Designing a minibinder against methylglyoxal synthase

The target is methylglyoxal synthase: MDYLPMTIRKQKNIALIAHDQKKRELIQWCGEHKDILSKHFLCGTGTTARMITDATNLPVKGYNSGPLGGDQQIGAKIVEGKIDFVIFFSDPLTAQPHDPDVKALLRIAQVYDIPIANNKASADFMITSPLMDEEYEHDVVNFRQNIAERANTL

The starting binder is: NKEERIEELKKLMEEYLKENGVDPEEAMKYFRKARESGSSPAAFAFFKLIERMMDDDDDDDDDEEEFQYTVNLFMRLLKELIKEYKEDKRRQQ

Predicted structure:
């Protein structure tokens, strides 16, 4: 497997996502960490993004609300290298059909080697890391290069 | 059109600063220092909002409702920053 050296920039692009039953907890968490979050670029699903902004004055870019669009757009942004880590307050007990698919996002985050926290405790550990104020260099699998090289070695 | 929207925000800011007796050039110097020092979440958020608007991402550029929401947030952050600026200037006396 060939790898590309990639850099998570010092100013992160952070996706903020929650299942319906976890939205209030995510908003409260954003308020608790407003000082750190304000230094970064924030995005989320449309309704969640507006709720966070209304409560905190943090600018949060919203992607389509609801289960049909928002999490898929965030997944695409991870593939494009435009999201550097993910905070996803998921609800394993009462998840609704319209709630974002945490398993799909976790898989994409693992493939592209970006941090993802799926509960408050993990998010607390991540957001307080010294790495929040540093560039982070890592190796990411080069899917396009690896496919071309395998085809050529028949 | 991004250039027109950014210019509109600049005009709104300058008008509001002058109405509050604040020189725009001095205010902007303070806002940049507040961001660089790490002491003002409002300064970080203010400049992050501007940076996002200057980004050439196509999907949000033409939505008038989204722009008005952005203007409202911009003005709220500006009001907070003016309050911080005036308090800091008072302490220097």
């Amino acid at each position: 497997m060939d790898y590309l050296p990639m850099t998570i920039r010092k100013q992160k692009n952070i996706a903020l996502i929650a299942h319906d039953q976890k939205k209030r907890e995510l908003i409260q968490w954003c308020g608790e960490h407003k000082d750190i979050l304000s230094k970064h670029f924030l995005c989320g699903t449309g309704t969640t993004a507006r709720m966070i902004t209304d409560a905190t004055n943090l600018p949060v870019k919203g992607y389509n609300s609801g289960p049909l669009g928002g999490d898929q757009q965030i997944g695409a942004k991870i593939v494009e290298g435009k999201i550097d880590f993910v905070i996803f307050f998921s609800d394993p007990l009462t998840a609704q059909p319209h709630d974002p698919d945490v398993k799909a996002l976790l898989r994409i985050a693992q493939v592209y080697d970006i941090p993802i926290a799926n509960n408050k405790a993990s998010a607390d550990f991540m957001i307080t890391s010294p790495l929040m104020d540093e560039e982070y260099e890592h190796d990411v699998v080069n899917f396009r290069q690896n496919i071309a090289e395998r085809a050529n070695t028949l | 059109n991004k250039e027109e929207r950014i210019e509109e925000l600049k005009k709104l800011m300058e008008e509001y600063l002058k109405e509050n007796g604040v020189d725009p050039e001095e205010a902007m110097k303070y806002f940049r220092k507040a961001r660089e020092s790490g002491s003002s979440p409002a300064a970080f958020a203010f400049f992050k909002l501007i940076e996002r608007m200057m980004d050439d991402d196509d999907d949000d550029d033409d939505d008038e409702e989204e722009f008005q929401y952005t203007v409202n947030l911009f003005m709220r952050l500006l009001k907070e920053l003016i309050k911080e600026y005036k308090e800091d200037k008072r302490r220097q006396q």

All structures and outcomes here are computed rather than measured, with each effect judged by comparing predicted interfaces.

Problem: Leu77, in the binder's fourth helix, only grazes the target's Asn57. What does Leu77→Ile do?

Solution: The mutation is predicted to be strongly deleterious, and no reliable binding pose emerges. So slight a contact does not explain this, though isoleucine's branch near the backbone may disturb the binder's own packing.

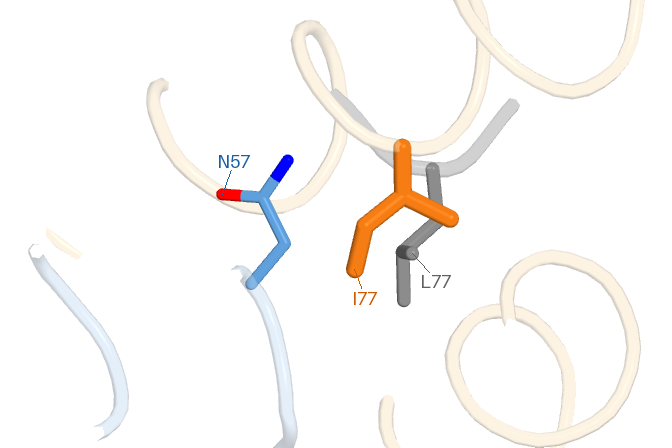
Leu77→Ile beside target Asn57, with the old side chain in gray, the new one in orange and the target in blue. In every panel, a dashed line is a polar contact in that particular model; the text goes by what most predictions agree on, which may be fewer bonds.

Problem: Glu51, in the binder's third helix, rests against Phe41 on a target strand. How does Glu51→Tyr fare?

Solution: The modelled interface deteriorates sharply, and the binder cannot be placed with confidence. Aromatic rings often pair well, but there may be no room for a second one here.

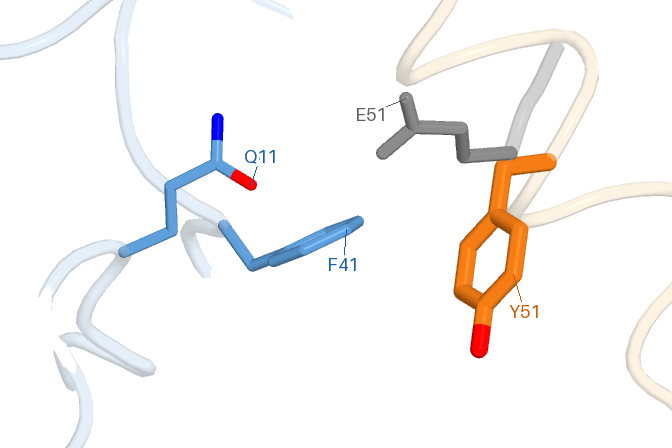
Glu51→Tyr with target Gln11 and Phe41.

Problem: Leu49, also in the binder's third helix, lies against Pro59 in a target loop. What follows from Leu49→Ile?

Solution: The change is predicted to be neutral, so the starting binder remains the current lead. Isoleucine still meets Pro59, suggesting that either hydrophobic shape can cover this part of the ring.

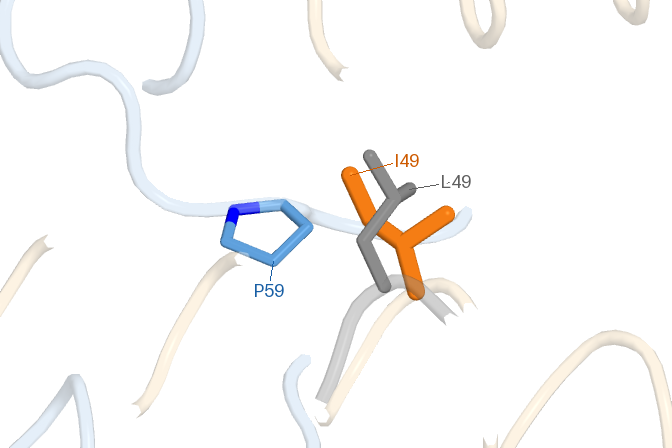
Leu49→Ile beside target Pro59.

Problem: One helical turn away, binder Ala45 touches the same target proline. What is the effect of Ala45→Ser?

Solution: The modelled interface improves, and Ser45 is carried forward. Serine keeps the Pro59 contact, so the contacts alone do not explain the gain. Its small hydroxyl may suit the polar backbone of the nearby target loop.

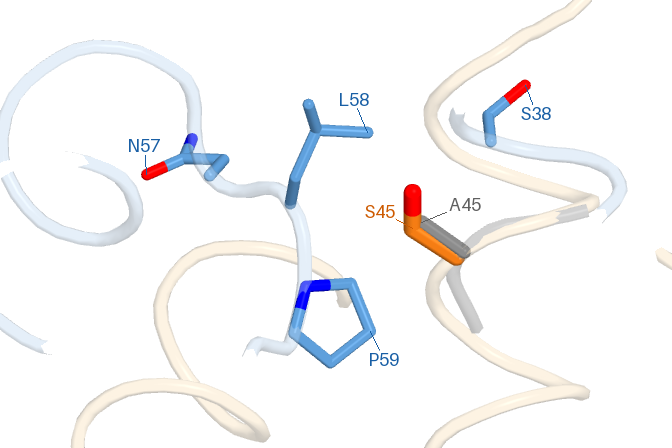
Ala45→Ser among target Ser38, Asn57, Leu58 and Pro59.

Problem: In a binder loop, Asp57 and Asp58 form salt bridges with target Lys82 and Lys61, respectively, while binder Leu77 brushes target Asn57. What happens with Asp57→Pro, Asp58→Gly and Leu77→Val together?

Solution: The result is a predicted loss. Neither loop position keeps a steady contact, and Val77 remains marginal. Binder Lys48 gains hydrogen bonds to the target backbone, but binder Glu51 leaves target Phe41. The missing salt bridges may matter, although no single mutation can be blamed.

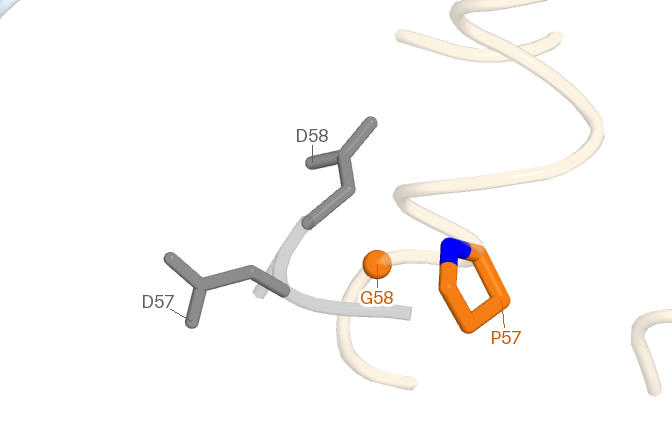
Asp57→Pro and Asp58→Gly, with the two binders superimposed.

Problem: Leu73, in the binder's fourth helix, nestles against target Thr53, Asn57 and Pro59. How does the interface respond to Leu73→Phe?

Solution: The modelled interaction gets weaker. Phenylalanine reaches the same residues, but contacts rearrange along the binder's third helix: some form, while Pro41, Phe44 and Ser45 lose target Asp35, Lys39 and Pro59, respectively. The larger ring probably changes how the binder sits.

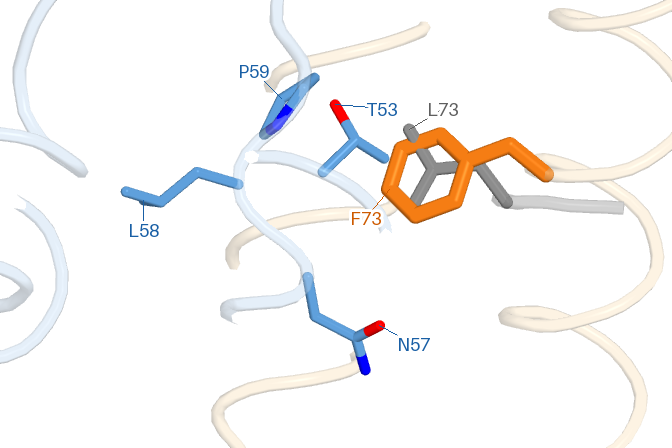
Leu73→Phe with target Thr53, Asn57, Leu58 and Pro59.

Problem: Ser45 of the current lead sits against target Pro59. What does the added methyl group of Ser45→Thr do?

Solution: It brings a large predicted loss, with no dependable pose. The space that accepts alanine or serine may be too tight for a branched side chain.

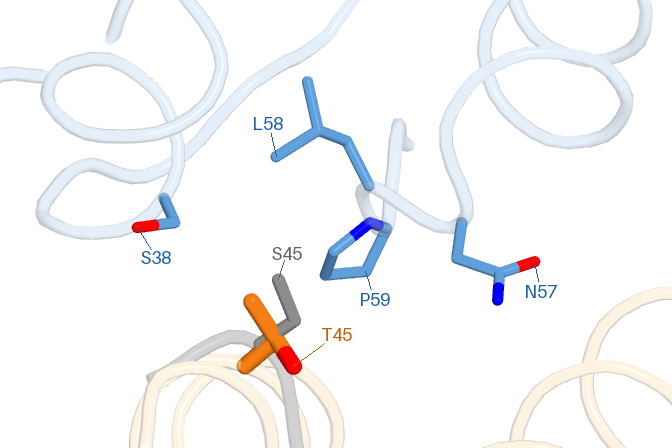
Ser45→Thr among target Ser38, Asn57, Leu58 and Pro59.

Problem: Binder Glu51 touches target Phe41, while the binder's loop Asp58 and fourth-helix Glu66 pair with target Lys61 and Arg50. What comes of combining Glu51→Val, Asp58→Ser and Glu66→Lys?

Solution: The combination is predicted to be highly deleterious. None of the new residues holds a steady target contact. Binder Glu65 also loses its bridge to Arg50, though binder Asp56 picks up Lys61. Removing acids and adding a lysine plausibly suits this basic surface poorly, but the individual effects cannot be separated.

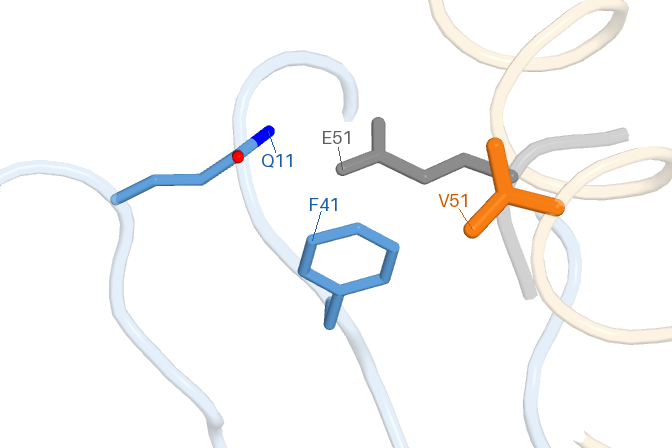
Glu51→Val with target Gln11 and Phe41.

Problem: Arg52, in the binder's third helix, lies along Lys61 on a target strand. How does Arg52→Trp fare?

Solution: The modelled interface deteriorates greatly. The binder adopts a different pose, with tryptophan against target Asn13, Phe41, Cys43, Tyr63 and Lys82. The bulky ring probably cannot fit the original arrangement, and touching more residues does not compensate.

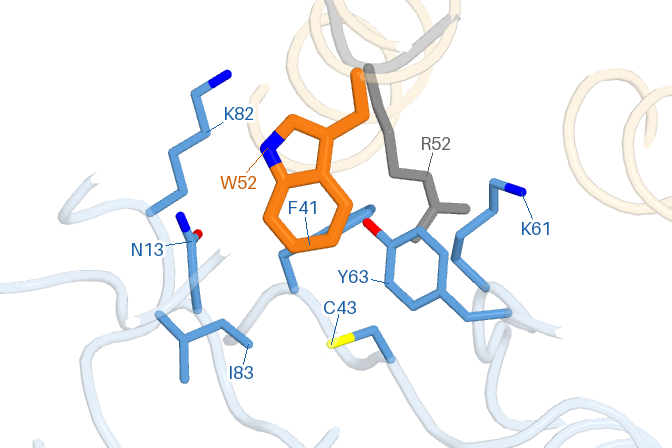
Arg52→Trp in superimposed binders, with target residues including Asn13, Phe41, Cys43, Lys61, Tyr63 and Lys82.

Problem: Binder Ser45 offers a small polar side chain beside target Pro59. What happens with the hydrophobic substitution Ser45→Val?

Solution: A large loss is predicted, and the binder's placement becomes uncertain. Valine and threonine differ in polarity but share a branched shape, which points to crowding as their common difficulty.

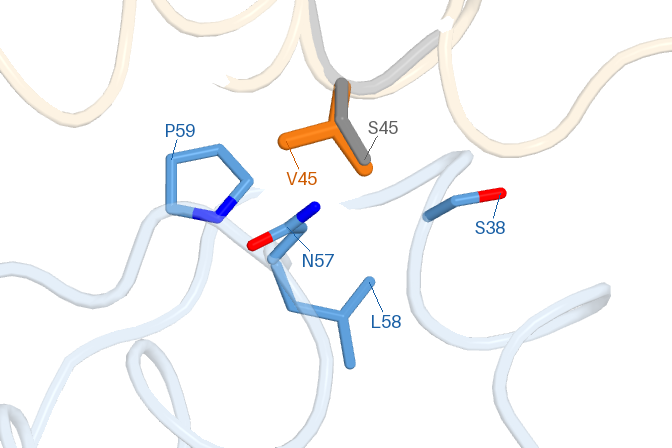
Ser45→Val in superimposed binders, with target Ser38, Asn57, Leu58 and Pro59.

Problem: Binder Arg52 and the target's Lys61, which it touches, are both long and positively charged. What does Arg52→Met do?

Solution: The modelled interaction gets stronger, and Met52 joins Ser45 in the current lead. Methionine lies across target Pro59, Val60 and Lys61. Its flexible, uncharged chain likely follows this surface better than rigid tryptophan, while avoiding arginine's like charge.

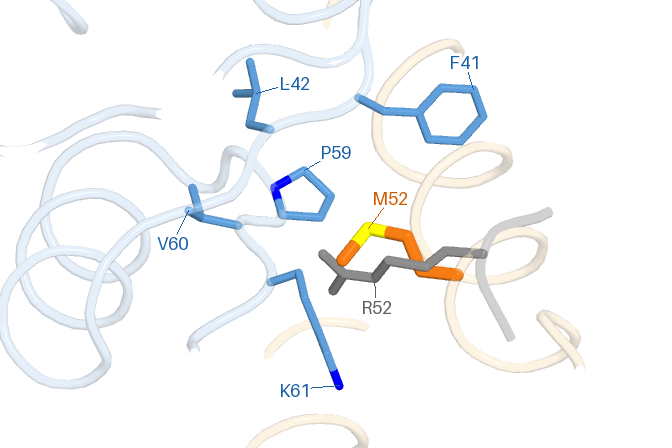
Arg52→Met with target Phe41, Leu42, Pro59, Val60 and Lys61.

Problem: In the current lead, Glu66 makes only glancing contact with Arg50 on a target helix. What follows from Glu66→Gln?

Solution: The modelled interface is essentially unchanged in quality, and Glu66 stays. Glutamine forms a hydrogen bond to Arg50, suggesting that a neutral polar partner serves about as well as an acid.

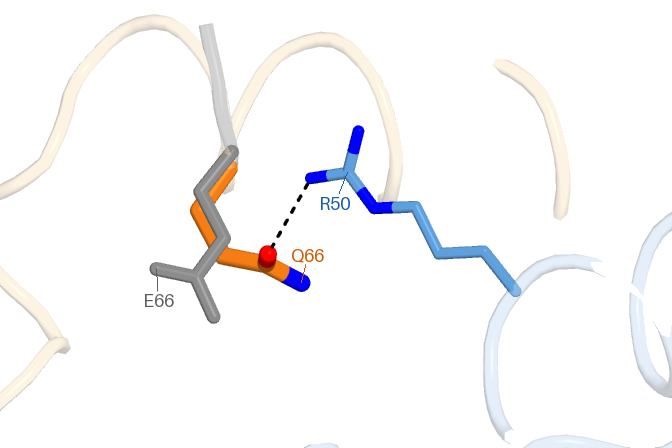
Glu66→Gln beside target Arg50.

Problem: Arg76, in the binder's fourth helix, donates a hydrogen bond to target Asn57. What is the effect of Arg76→Pro?

Solution: This is predicted to be severely deleterious, leaving no trustworthy pose. Proline cannot donate that bond, and it probably distorts the helix as well.

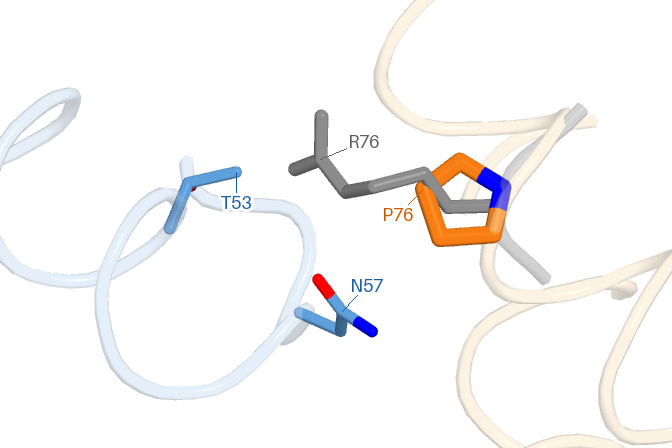
Arg76→Pro in superimposed binders, with target Thr53 and Asn57.

Problem: Starting from the same hydrogen bond between binder Arg76 and target Asn57, how does Arg76→Tyr fare?

Solution: The predicted loss is again large, and no convincing complex appears. Tyrosine can sit in a helix and donate a hydrogen bond, so arginine's reach, flexibility or charge seems to matter.

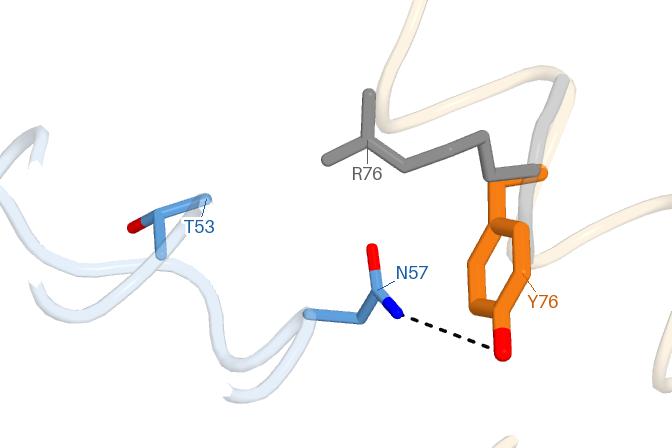
Arg76→Tyr with target Thr53 and Asn57.

Problem: Along the binder's third helix, Phe44 touches target Ser38 and Lys39, Ser45 meets target Pro59, and Met52 spans target Pro59 to Lys61. What do Phe44→Val, Ser45→Asn and Met52→Glu do together?

Solution: The modelled interaction gets much weaker, and the pose shifts. Val44 now touches target Gln11, Asn45 hydrogen-bonds to Gln11 and the target's His40 backbone, and Glu52 bonds to target Tyr63. Binder Lys48 ends up near the like-charged target Arg9. Crowding at position 45 and the loss of methionine's packing could both contribute, but neither is isolated.

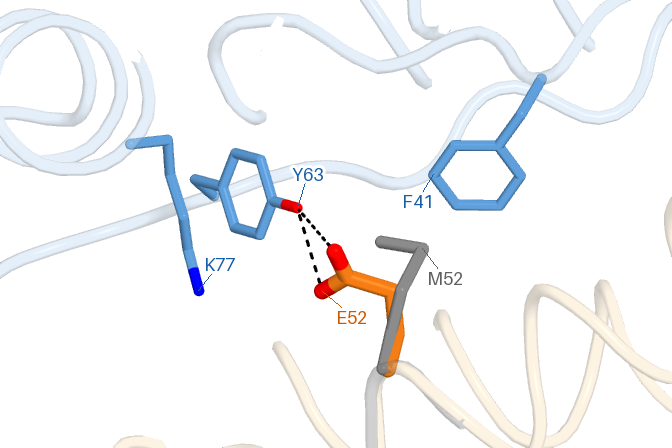
Met52→Glu in superimposed binders, with target Phe41, Tyr63 and Lys77.

Problem: Binder Leu73 still contacts target Thr53, Asn57 and Pro59. What does Leu73→Phe do now that the current lead carries Met52?

Solution: The modelled interface deteriorates, this time steeply. Phenylalanine keeps those neighbors, and new polar contacts form elsewhere, but binder Pro41, Phe44 and Lys48 lose target Asp35, Lys39 and Gln11, respectively. Extra bulk again seems to unsettle the adjacent helix.

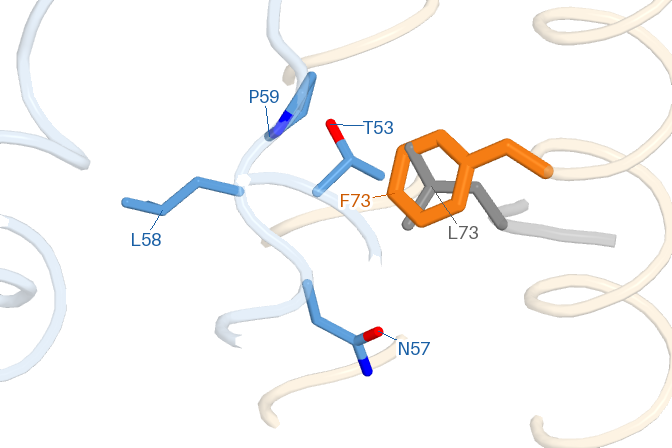
Leu73→Phe amid target Thr53, Asn57, Leu58 and Pro59.

Problem: In the binder's third helix, Pro41 touches target Lys34 and Asp35, and Phe44 touches target Ser38 and Lys39. Binder Lys48 lies along target Lys39, His40 and Phe41, hydrogen-bonding to target Gln11 and the Lys39 backbone. What comes of Pro41→Ala, Phe44→Asn and Lys48→Asn?

Solution: Together they are predicted to be beneficial, and all three enter the current lead. Ala41 keeps the Lys34 contact. Asn44 still touches Ser38 and Lys39 and adds a hydrogen bond to Ser38. Asn48 retains Gln11 and Phe41 and bonds to the backbone of Ser38 and His40. Short amides probably match this polar edge well, though the credit belongs to the set.

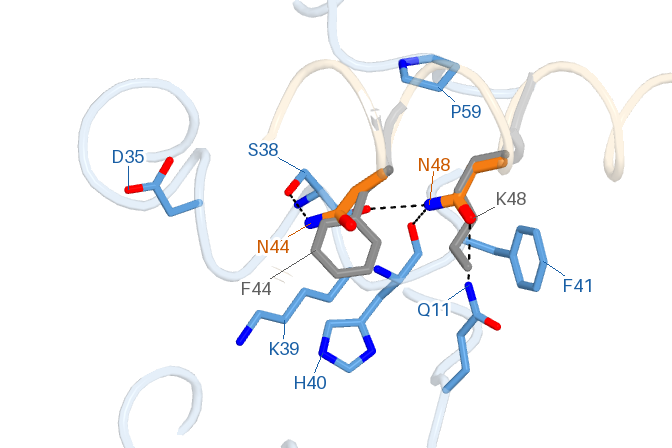
Phe44→Asn and Lys48→Asn with target residues including Gln11, Ser38, Lys39, His40 and Phe41.

Problem: Asp57 in the binder's loop now forms salt bridges with target Lys77 and Lys82. What does the charge reversal Asp57→Arg do?

Solution: Neither a gain nor a loss is predicted, so Asp57 stays. Arginine makes no lasting target contact. The lost bridges may contribute little, as is common for charge pairs exposed to water.

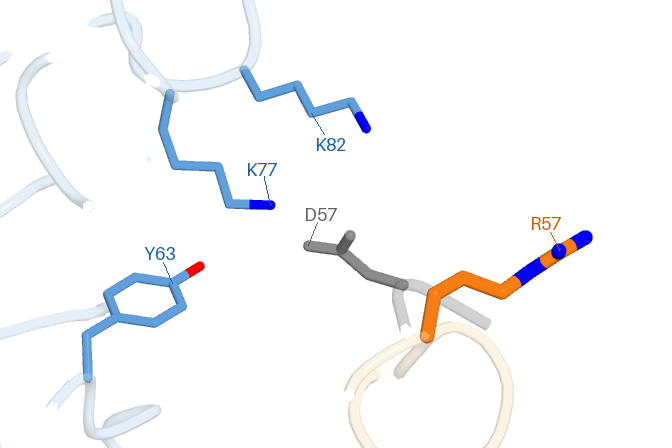
Asp57→Arg with target Tyr63, Lys77 and Lys82.

The best design overall carries Pro41→Ala, Phe44→Asn, Ala45→Ser, Lys48→Asn and Arg52→Met. Its interface is confidently modelled and represents a large predicted gain over the start.

Its sequence is: NKEERIEELKKLMEEYLKENGVDPEEAMKYFRKARESGSSAAANSFFNLIEMMMDDDDDDDDDEEEFQYTVNLFMRLLKELIKEYKEDKRRQQ

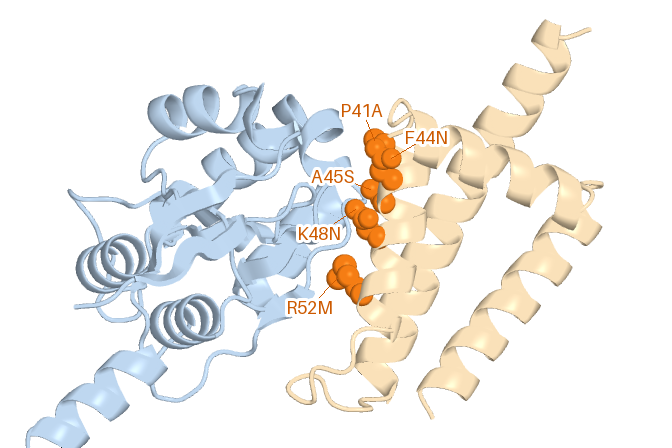
The whole final complex, with the target in pale blue, the binder in pale orange and side chains that differ from the start as orange spheres.

Against this target, the predictions favor a binder that surrounds target Pro59 with closely fitting side chains: small, unbranched serine at 45, leucine or isoleucine at 49, flexible methionine at 52 and leucine at 73. Beside that patch, they favor asparagines at binder positions 44 and 48, tested together with Ala41, to hydrogen-bond with target Gln11, Ser38 and His40.

They also favor keeping the binder's Glu51 against target Phe41, its Arg76 bonded to target Asn57, and its Leu77 despite minimal contact. Binder Tyr69 meets target Arg50, Thr53 and Asp54, but its importance is untested. Acidic binder residues pair with the surrounding lysines and Arg50 of the target, though the charge at binder position 57 or 66 appears individually dispensable.

The predictions argue against branching near the backbone at binder positions 45 and 77, aromatic rings at 51, 52, 73 and 76, and proline at 76. Designs that remove several acids at once also bring predicted losses.